Two acidic side chains standing next to each other, a pair of aspartates on an exposed loop, give this site its character. The target is the integron gene cassette protein, a bacterial protein, and the binder is a nanobody of 126 residues.

Target sequence: MFQLNVSDLLASYPGDSRELAFEGEVIPGYYPDITFTSPLDFTVKLIALDDGVEVVFESLQTEVQYEGNTHTISLSNVPRTFKELYDPIAPDDIKFIEKGNIDMKEILYEEILMAIL
Starting binder sequence: QVQLQESGGGLVQAGGSLRLSCAASGNTFNIYYMGWYRQAPGKERELVASIFLGIYTKYADSVKGRFTISRDNAKNTVYLQMNSLKPEDTAVYYCAALARIYDSDGSTTVKNIDYWGQGTQVTVSS

Residues are numbered sequentially along each chain, not by an antibody scheme. The aspartates are target Asp92 and Asp93. Beside them lie target Ile89 and Pro91, then a helix carrying Tyr109, Glu110, Glu111, Leu113 and Met114, and a strand running from Asn77 to Arg80. In the starting design, binder Ser50 and Lys58 reach Asp92, Tyr32 reaches Asp93, and Phe52 and Leu53 lie against the helix. The long CDR3 loop covers the strand.

Every structure and every change in binding described here is computed, not measured, and whether any of these designs really binds is unknown. Each round edits the template, the best design so far.

**Round 1: Tyr56→Trp/Asp105→His**

Tyr56, in CDR2, packs against target Tyr109. Asp105, in CDR3, makes a hydrogen bond from its backbone to target Ser76. The edits bring in a larger aromatic ring and an imidazole.

Predicted binding is reduced, and the template stays as it was. Trp56 now packs on target Tyr31 and Leu113, His105 has no lasting contact, and binder Lys58 loses its hydrogen bond to the backbone of target Ala90. Those losses probably matter, but the two edits cannot be separated.

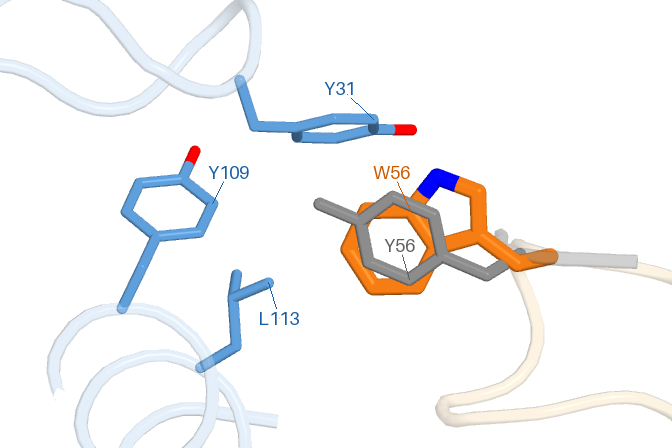
Tyr56→Trp in close-up, with the old side chain gray, the new one orange, and target Tyr31, Tyr109 and Leu113 blue. Only one of the repeated predictions is pictured each time, with dashes for its possible hydrogen bonds; the text goes by what most predictions agree on, which may be fewer bonds.

**Round 2: Phe52→Ser/Tyr56→Phe**

Phe52, in CDR2, touches target Asp92, Asp93, Glu110 and Met114, bridging loop and helix. Tyr56 again starts on target Tyr109. One edit removes a large ring, while the other removes only a hydroxyl.

This time predicted binding is greatly reduced, so neither edit is kept. The model cannot place the variant reliably, so no new contacts can be read. Serine is too small to replace the surface of Phe52, which may be the larger loss, though the pair leaves this open.

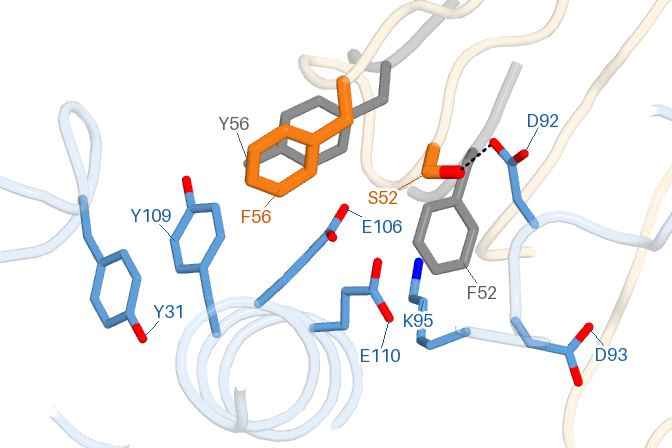
Phe52→Ser/Tyr56→Phe in close-up, with target Asp92, Asp93, Tyr109 and Glu110 among the residues drawn.

**Round 3: Gly54→Asn**

Gly54 sits in CDR2 just after Leu53 and has no steady contact with the target. The edit gives this bare position a polar side chain.

Predicted binding is greatly reduced, and glycine stays. The variant has no trustworthy placement, and the old contacts offer no explanation. Perhaps the loop has little room for a side chain here.

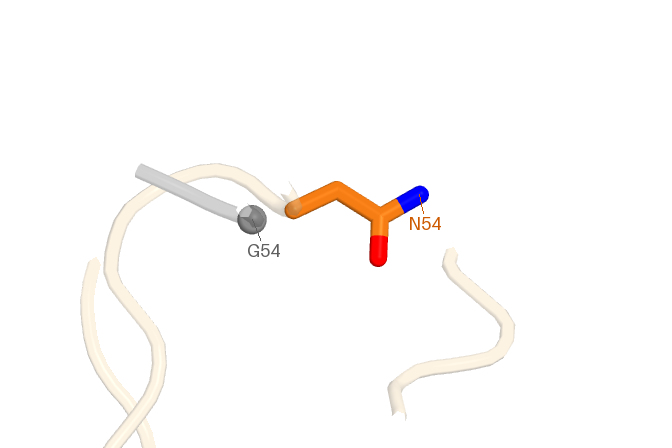
Gly54→Asn in close-up, where no target residue is close enough to be drawn.

**Round 4: Ser107→Asn**

Ser107, in CDR3, only grazes target Ser76 and Asn77. Asparagine is also polar, but longer.

The edit leaves predicted binding reduced and is dropped. Asn107 still brushes Ser76 but no longer Asn77, while binder Val110 gains packing on target Val78. These small shifts do not explain the result.

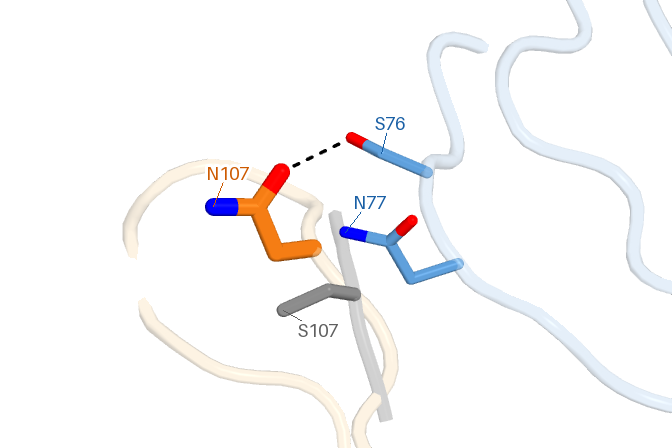
Ser107→Asn in close-up, beside target Ser76 and Asn77.

**Round 5: Tyr33→Trp/Lys58→Arg**

Tyr33, in CDR1, packs on target Pro91. Lys58, in CDR2, forms a salt bridge with target Asp92 and a hydrogen bond to the backbone of Ala90. Both edits keep the general character of the old residue, one aromatic and one positive.

Predicted binding is improved, and both edits enter the template. Trp33 packs on Pro91 and Asp92 and also hydrogen-bonds to Asp92. Arg58 keeps the salt bridge and bonds to the backbones of Pro88 and Ala90, while binder Tyr37 gains packing on target Ile89. The larger ring and the extra hydrogen-bonding capacity of arginine both plausibly help, in shares this round cannot divide.

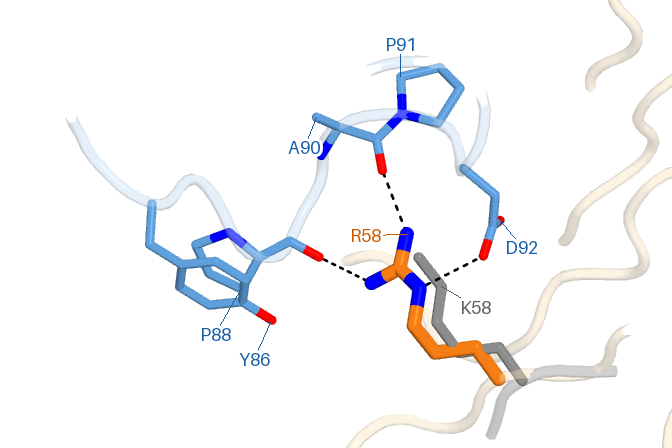
Lys58→Arg in close-up, with target Pro88, Ala90, Pro91 and Asp92 among the residues drawn.

**Round 6: Asp105→Ser**

In the new template, Asp105 makes only light contact with target Ser74 and Ser76. Serine is smaller and uncharged.

Predicted binding is essentially unchanged, so the template keeps Asp105. Ser105 has no steady contact with the target, which suggests that little depended on the aspartate side chain.

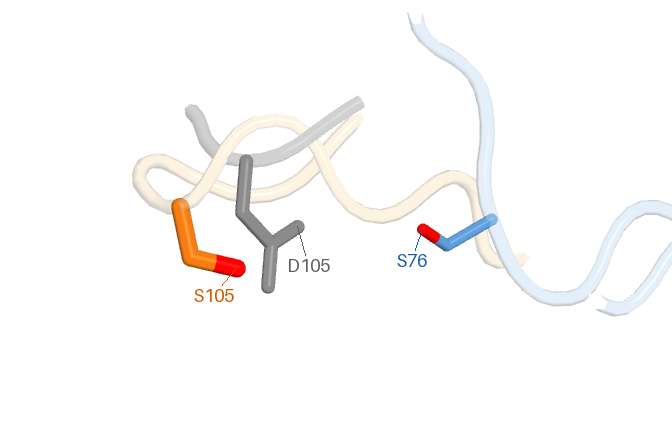
Asp105→Ser in close-up, near target Ser76.

**Round 7: Leu53→Glu/Thr108→Val**

Leu53, in CDR2, packs on target Glu110, Leu113 and Met114. Thr108, in CDR3, shares a backbone-to-backbone hydrogen bond with target Ser76 and packs on Val78 and Pro79. The first edit turns a greasy residue acidic, and the second turns a polar one greasy.

The pair leaves predicted binding greatly reduced and is discarded. No reliable pose emerges to show new contacts. A negative charge brought near target Glu110 would be expected to repel, but the share of Thr108→Val is unknown.

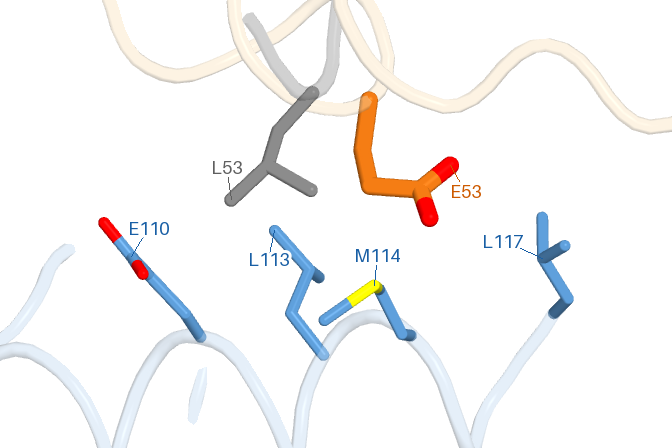
Leu53→Glu in close-up, with target Glu110, Leu113, Met114 and Leu117.

**Round 8: Leu53→Asn**

The same leucine, still packed on target Glu110, Leu113 and Met114, is now edited alone. Asparagine is close to it in size, but polar and uncharged.

Again predicted binding is greatly reduced, and Leu53 remains. Asn53 packs only on target Leu117. Binder Phe52 loses its contact with Asp92, and Tyr102 loses Leu75. With no added charge to blame, the loss of a greasy side chain is the likelier cause.

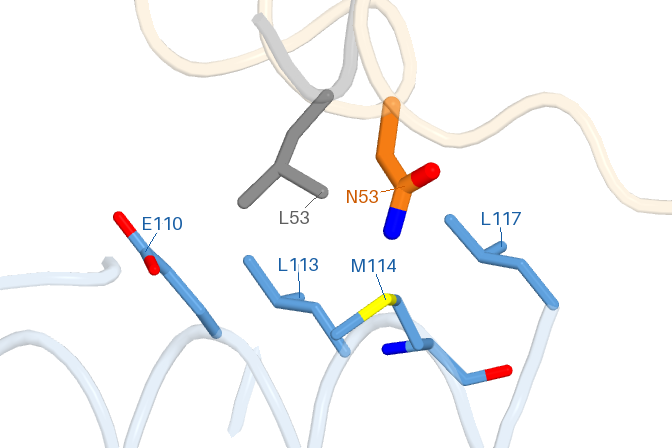
Leu53→Asn in close-up, with target Glu110, Leu113, Met114 and Leu117.

**Round 9: Phe52→Ile/Arg58→Gln**

Phe52 touches target Asp92, Asp93 and Glu110. Arg58 holds its salt bridge to Asp92 and its hydrogen bonds to the backbones of Pro88 and Ala90. Isoleucine stays greasy but has no ring, and glutamine stays polar but has no charge.

Predicted binding falls sharply, and the template does not change. The variant's pose is too uncertain to read. Glutamine cannot form the salt bridge to Asp92, a likely part of the loss, but the effect of Phe52→Ile is not isolated.

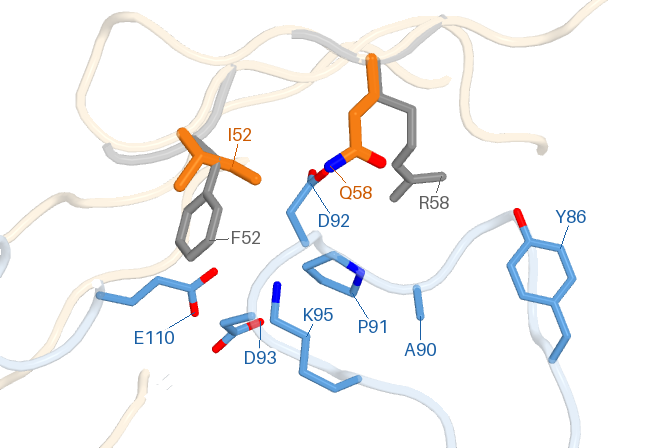
Phe52→Ile/Arg58→Gln laid onto the earlier design's pose, with target Ala90, Pro91, Asp92, Asp93 and Glu110 among the residues drawn.

**Round 10: Arg100→Val/Tyr102→Phe**

Arg100, in CDR3, forms a salt bridge with target Glu111 and packs on Met114, although it also sits near the like charge of target Arg80. Tyr102 packs on target Leu75. The edits remove a charge and a hydroxyl.

The result is greatly reduced predicted binding, and both old residues stay. No confident arrangement is available for the variant. Valine cannot replace the salt bridge to Glu111, which may outweigh any relief from Arg80, though Tyr102→Phe could contribute.

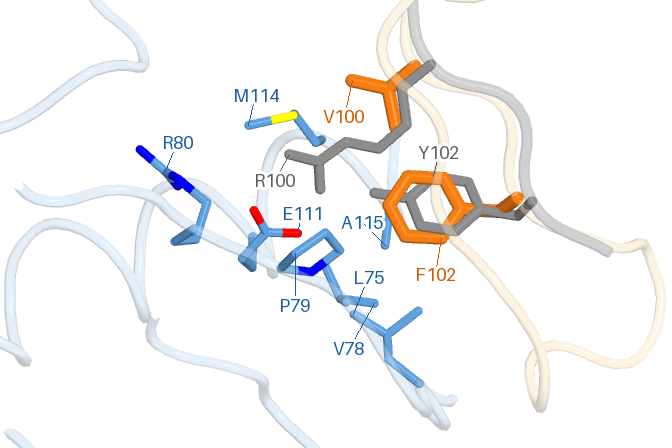
Arg100→Val/Tyr102→Phe laid onto the earlier design's pose, with target Leu75, Arg80, Glu111 and Met114 among the residues drawn.

**Round 11: Phe52→Asp/Tyr56→Leu**

Phe52 still lies against target Asp92, Asp93 and Glu110, and Tyr56 here packs on target Tyr31. The edits put an acid at position 52 and a greasy, non-aromatic side chain at 56.

Predicted binding is greatly reduced, and neither edit is carried forward. The model settles on no dependable pose. An aspartate facing three acidic target residues should be repelled, though the leucine may add to the damage.

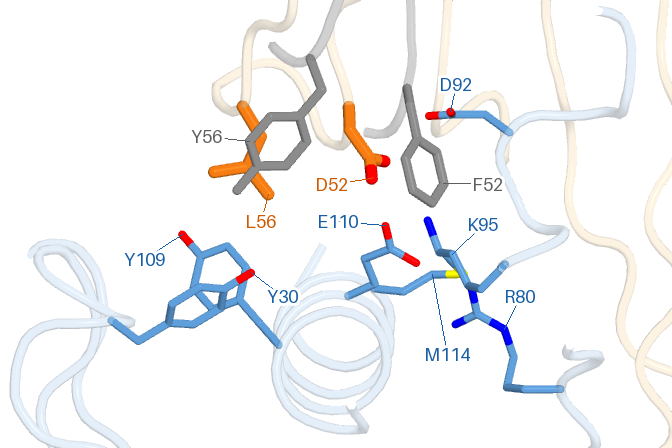
Phe52→Asp/Tyr56→Leu in close-up, with target Asp92, Tyr109, Glu110 and Met114 among the residues drawn.

**Round 12: Leu98→Arg**

Leu98, in CDR3, packs on target Pro91, close to the acidic pair. The edit swaps a greasy side chain for a long, positive one.

Predicted binding is improved, and Arg98 joins Trp33 and Arg58 in the template. It keeps the packing on Pro91 and adds a salt bridge with target Asp93, the probable source of the gain. Elsewhere, binder Tyr56 hydrogen-bonds to Tyr109, Val110 packs on Asn77, and Asn112 bonds to the backbone of Pro79, while Tyr102 loses Leu75.

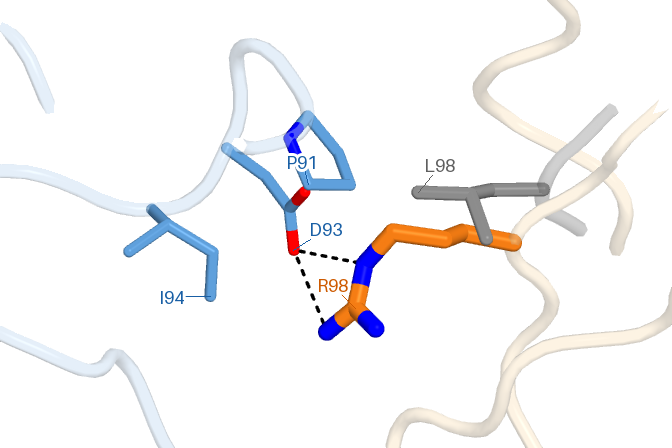
Leu98→Arg in close-up, with target Pro91, Asp93 and Ile94.

**Round 13: Tyr56→Asn**

Tyr56 now hydrogen-bonds to target Tyr109 and packs on both Tyr109 and Leu113. Asparagine is polar but smaller, and has no ring.

Predicted binding is reduced, so the tyrosine stays. Asn56 keeps no steady contact, and binder Val110 loses Asn77. The missing aromatic surface is a reasonable explanation.

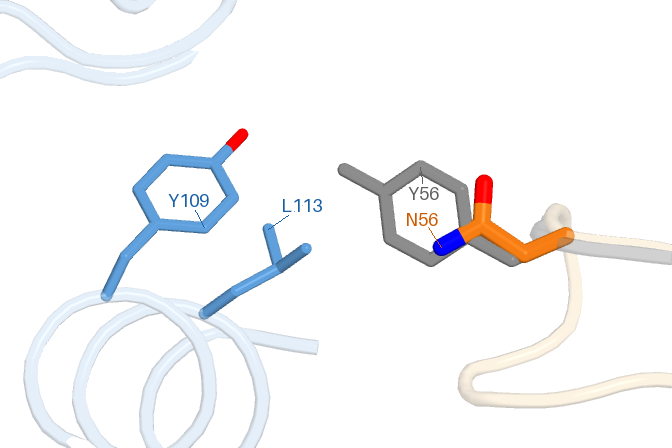
Tyr56→Asn in close-up, with target Tyr109 and Leu113.

**Round 14: Trp33→Arg**

Trp33 packs on target Pro91 and Asp92. Arginine would bring another positive charge to the acidic pair.

Predicted binding is greatly reduced, and Trp33 is retained. Arg33 does form a salt bridge with Asp92 and touches Asp93, but the contact with Pro91 is gone. Binder Tyr37 loses its hydrogen bond to the backbone of Ile89, Leu47 loses its packing there, and Phe52 shifts from Asp92 toward Met114. The new charge apparently does not repay the lost aromatic surface.

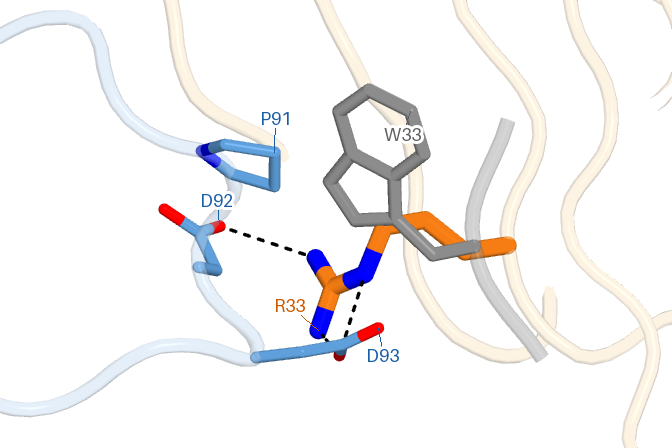
Trp33→Arg in close-up, with target Pro91, Asp92 and Asp93.

**Round 15: Ser50→Arg/Arg98→Leu**

Ser50, in CDR2, hydrogen-bonds to target Asp92. Arg98 packs on target Pro91 and Asp93 and holds the salt bridge to Asp93. The edits add a positive charge at one position and remove one at the other.

Predicted binding is greatly reduced, and the template stands. Arg50 gains a salt bridge with Asp92, but Leu98 has none, and the whole pose shifts: Trp33 leaves Pro91 for Asp93, Glu110 and Met114, and Tyr32 loses Asp93. Losing the charge at 98 probably contributes, given round 12, while the effect of Arg50 is not isolated.

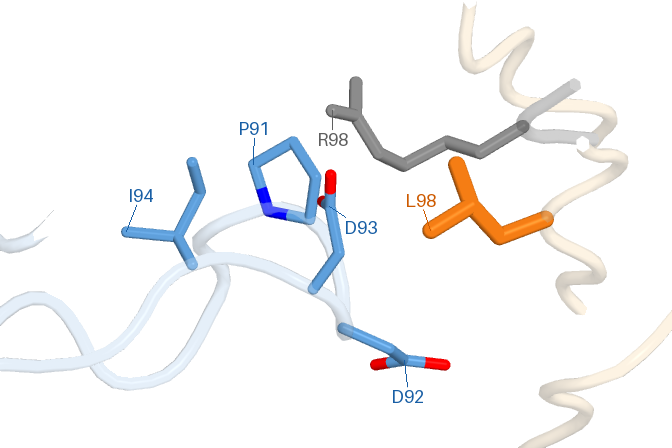
Arg98→Leu in close-up, with target Pro91, Asp92, Asp93 and Ile94.

**Round 16: Arg58→Lys**

Arg58 bonds to the backbones of target Pro88 and Ala90 and forms a salt bridge with Asp92. Lysine keeps the charge, so this edit tests arginine against lysine alone.

Predicted binding is reduced, and Arg58 stays. Lys58 retains the salt bridge but loses both backbone hydrogen bonds, a likely reason for the drop, even as binder Thr108 gains packing on target Ser76.

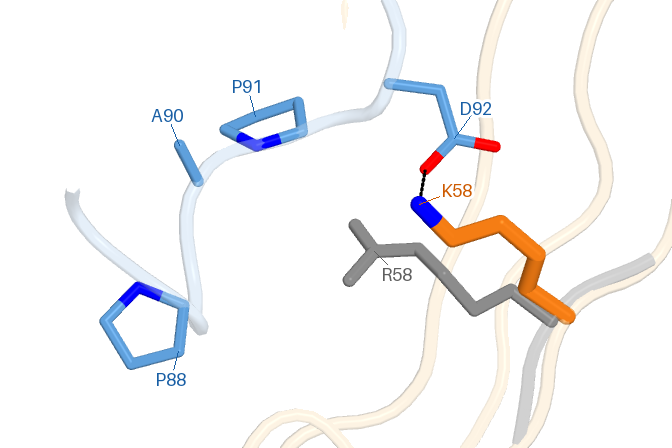
Arg58→Lys in close-up, with target Pro88, Ala90, Pro91 and Asp92.

**Round 17: Val110→Ala/Asp114→Leu**

Val110, in CDR3, packs on target Asn77, Val78 and Pro79. Asp114, near the end of the same loop, just grazes target Pro91. One edit trims a side chain, and the other replaces an acid with a greasy residue.

Predicted binding is improved, and both edits are adopted. Ala110 shares a backbone-to-backbone hydrogen bond with Asn77, and binder Thr109 packs on Pro79, while Arg98 no longer packs on Asp93. Leu114 still barely meets Pro91. Removing a negative charge near the target's aspartates may help, but the edits are not separated.

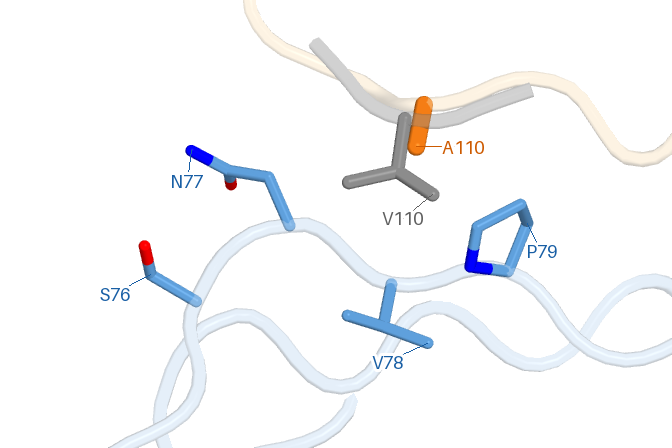
Val110→Ala in close-up, with target Ser76, Asn77, Val78 and Pro79.

**The final design**

The best design is the template after round 17, which carries Trp33, Arg58, Arg98, Ala110 and Leu114. Its predicted binding is greatly improved over the starting design.

Final binder sequence: QVQLQESGGGLVQAGGSLRLSCAASGNTFNIYWMGWYRQAPGKERELVASIFLGIYTRYADSVKGRFTISRDNAKNTVYLQMNSLKPEDTAVYYCAARARIYDSDGSTTAKNILYWGQGTQVTVSS

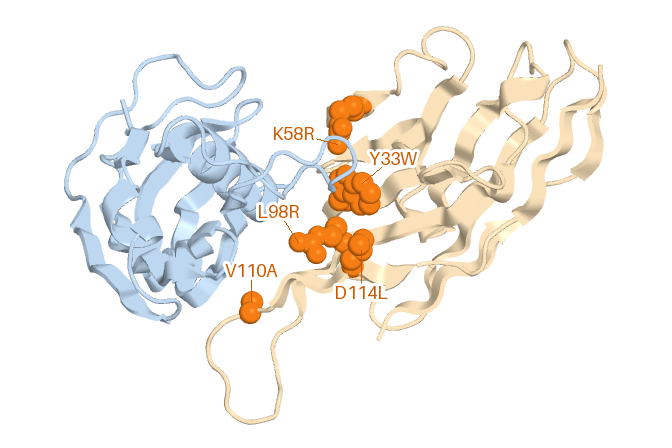
The whole final complex, with the target pale blue, the binder pale orange, and the side chains that differ from the start shown as orange spheres.

**What this target wants from a binder**

The predictions favor positive charge around the acidic loop, placed with care. Arginine at 58 suits Asp92 and the neighboring backbone better than lysine does, and arginine at 98 suits Asp93 better than leucine. Charge is no universal remedy, however: position 33 favors a broad aromatic, and arginine there fares much worse despite its salt bridge.

Against the helix, the predictions favor a greasy residue at 53 and tyrosine at 56. Phe52 also looks important, since serine, isoleucine and aspartate all accompany large losses, but each was tried with a second edit. The same caution covers Arg100, whose partner is target Glu111. New acids facing Asp92, Asp93 or Glu110 are best avoided.

Along the strand, position 105 tolerates serine, while asparagine at 107 is unfavorable for no clear reason. Gly54 is best left alone, although it touches nothing. Alanine at 110 and leucine at 114 are favored as a pair, with their separate merits unknown.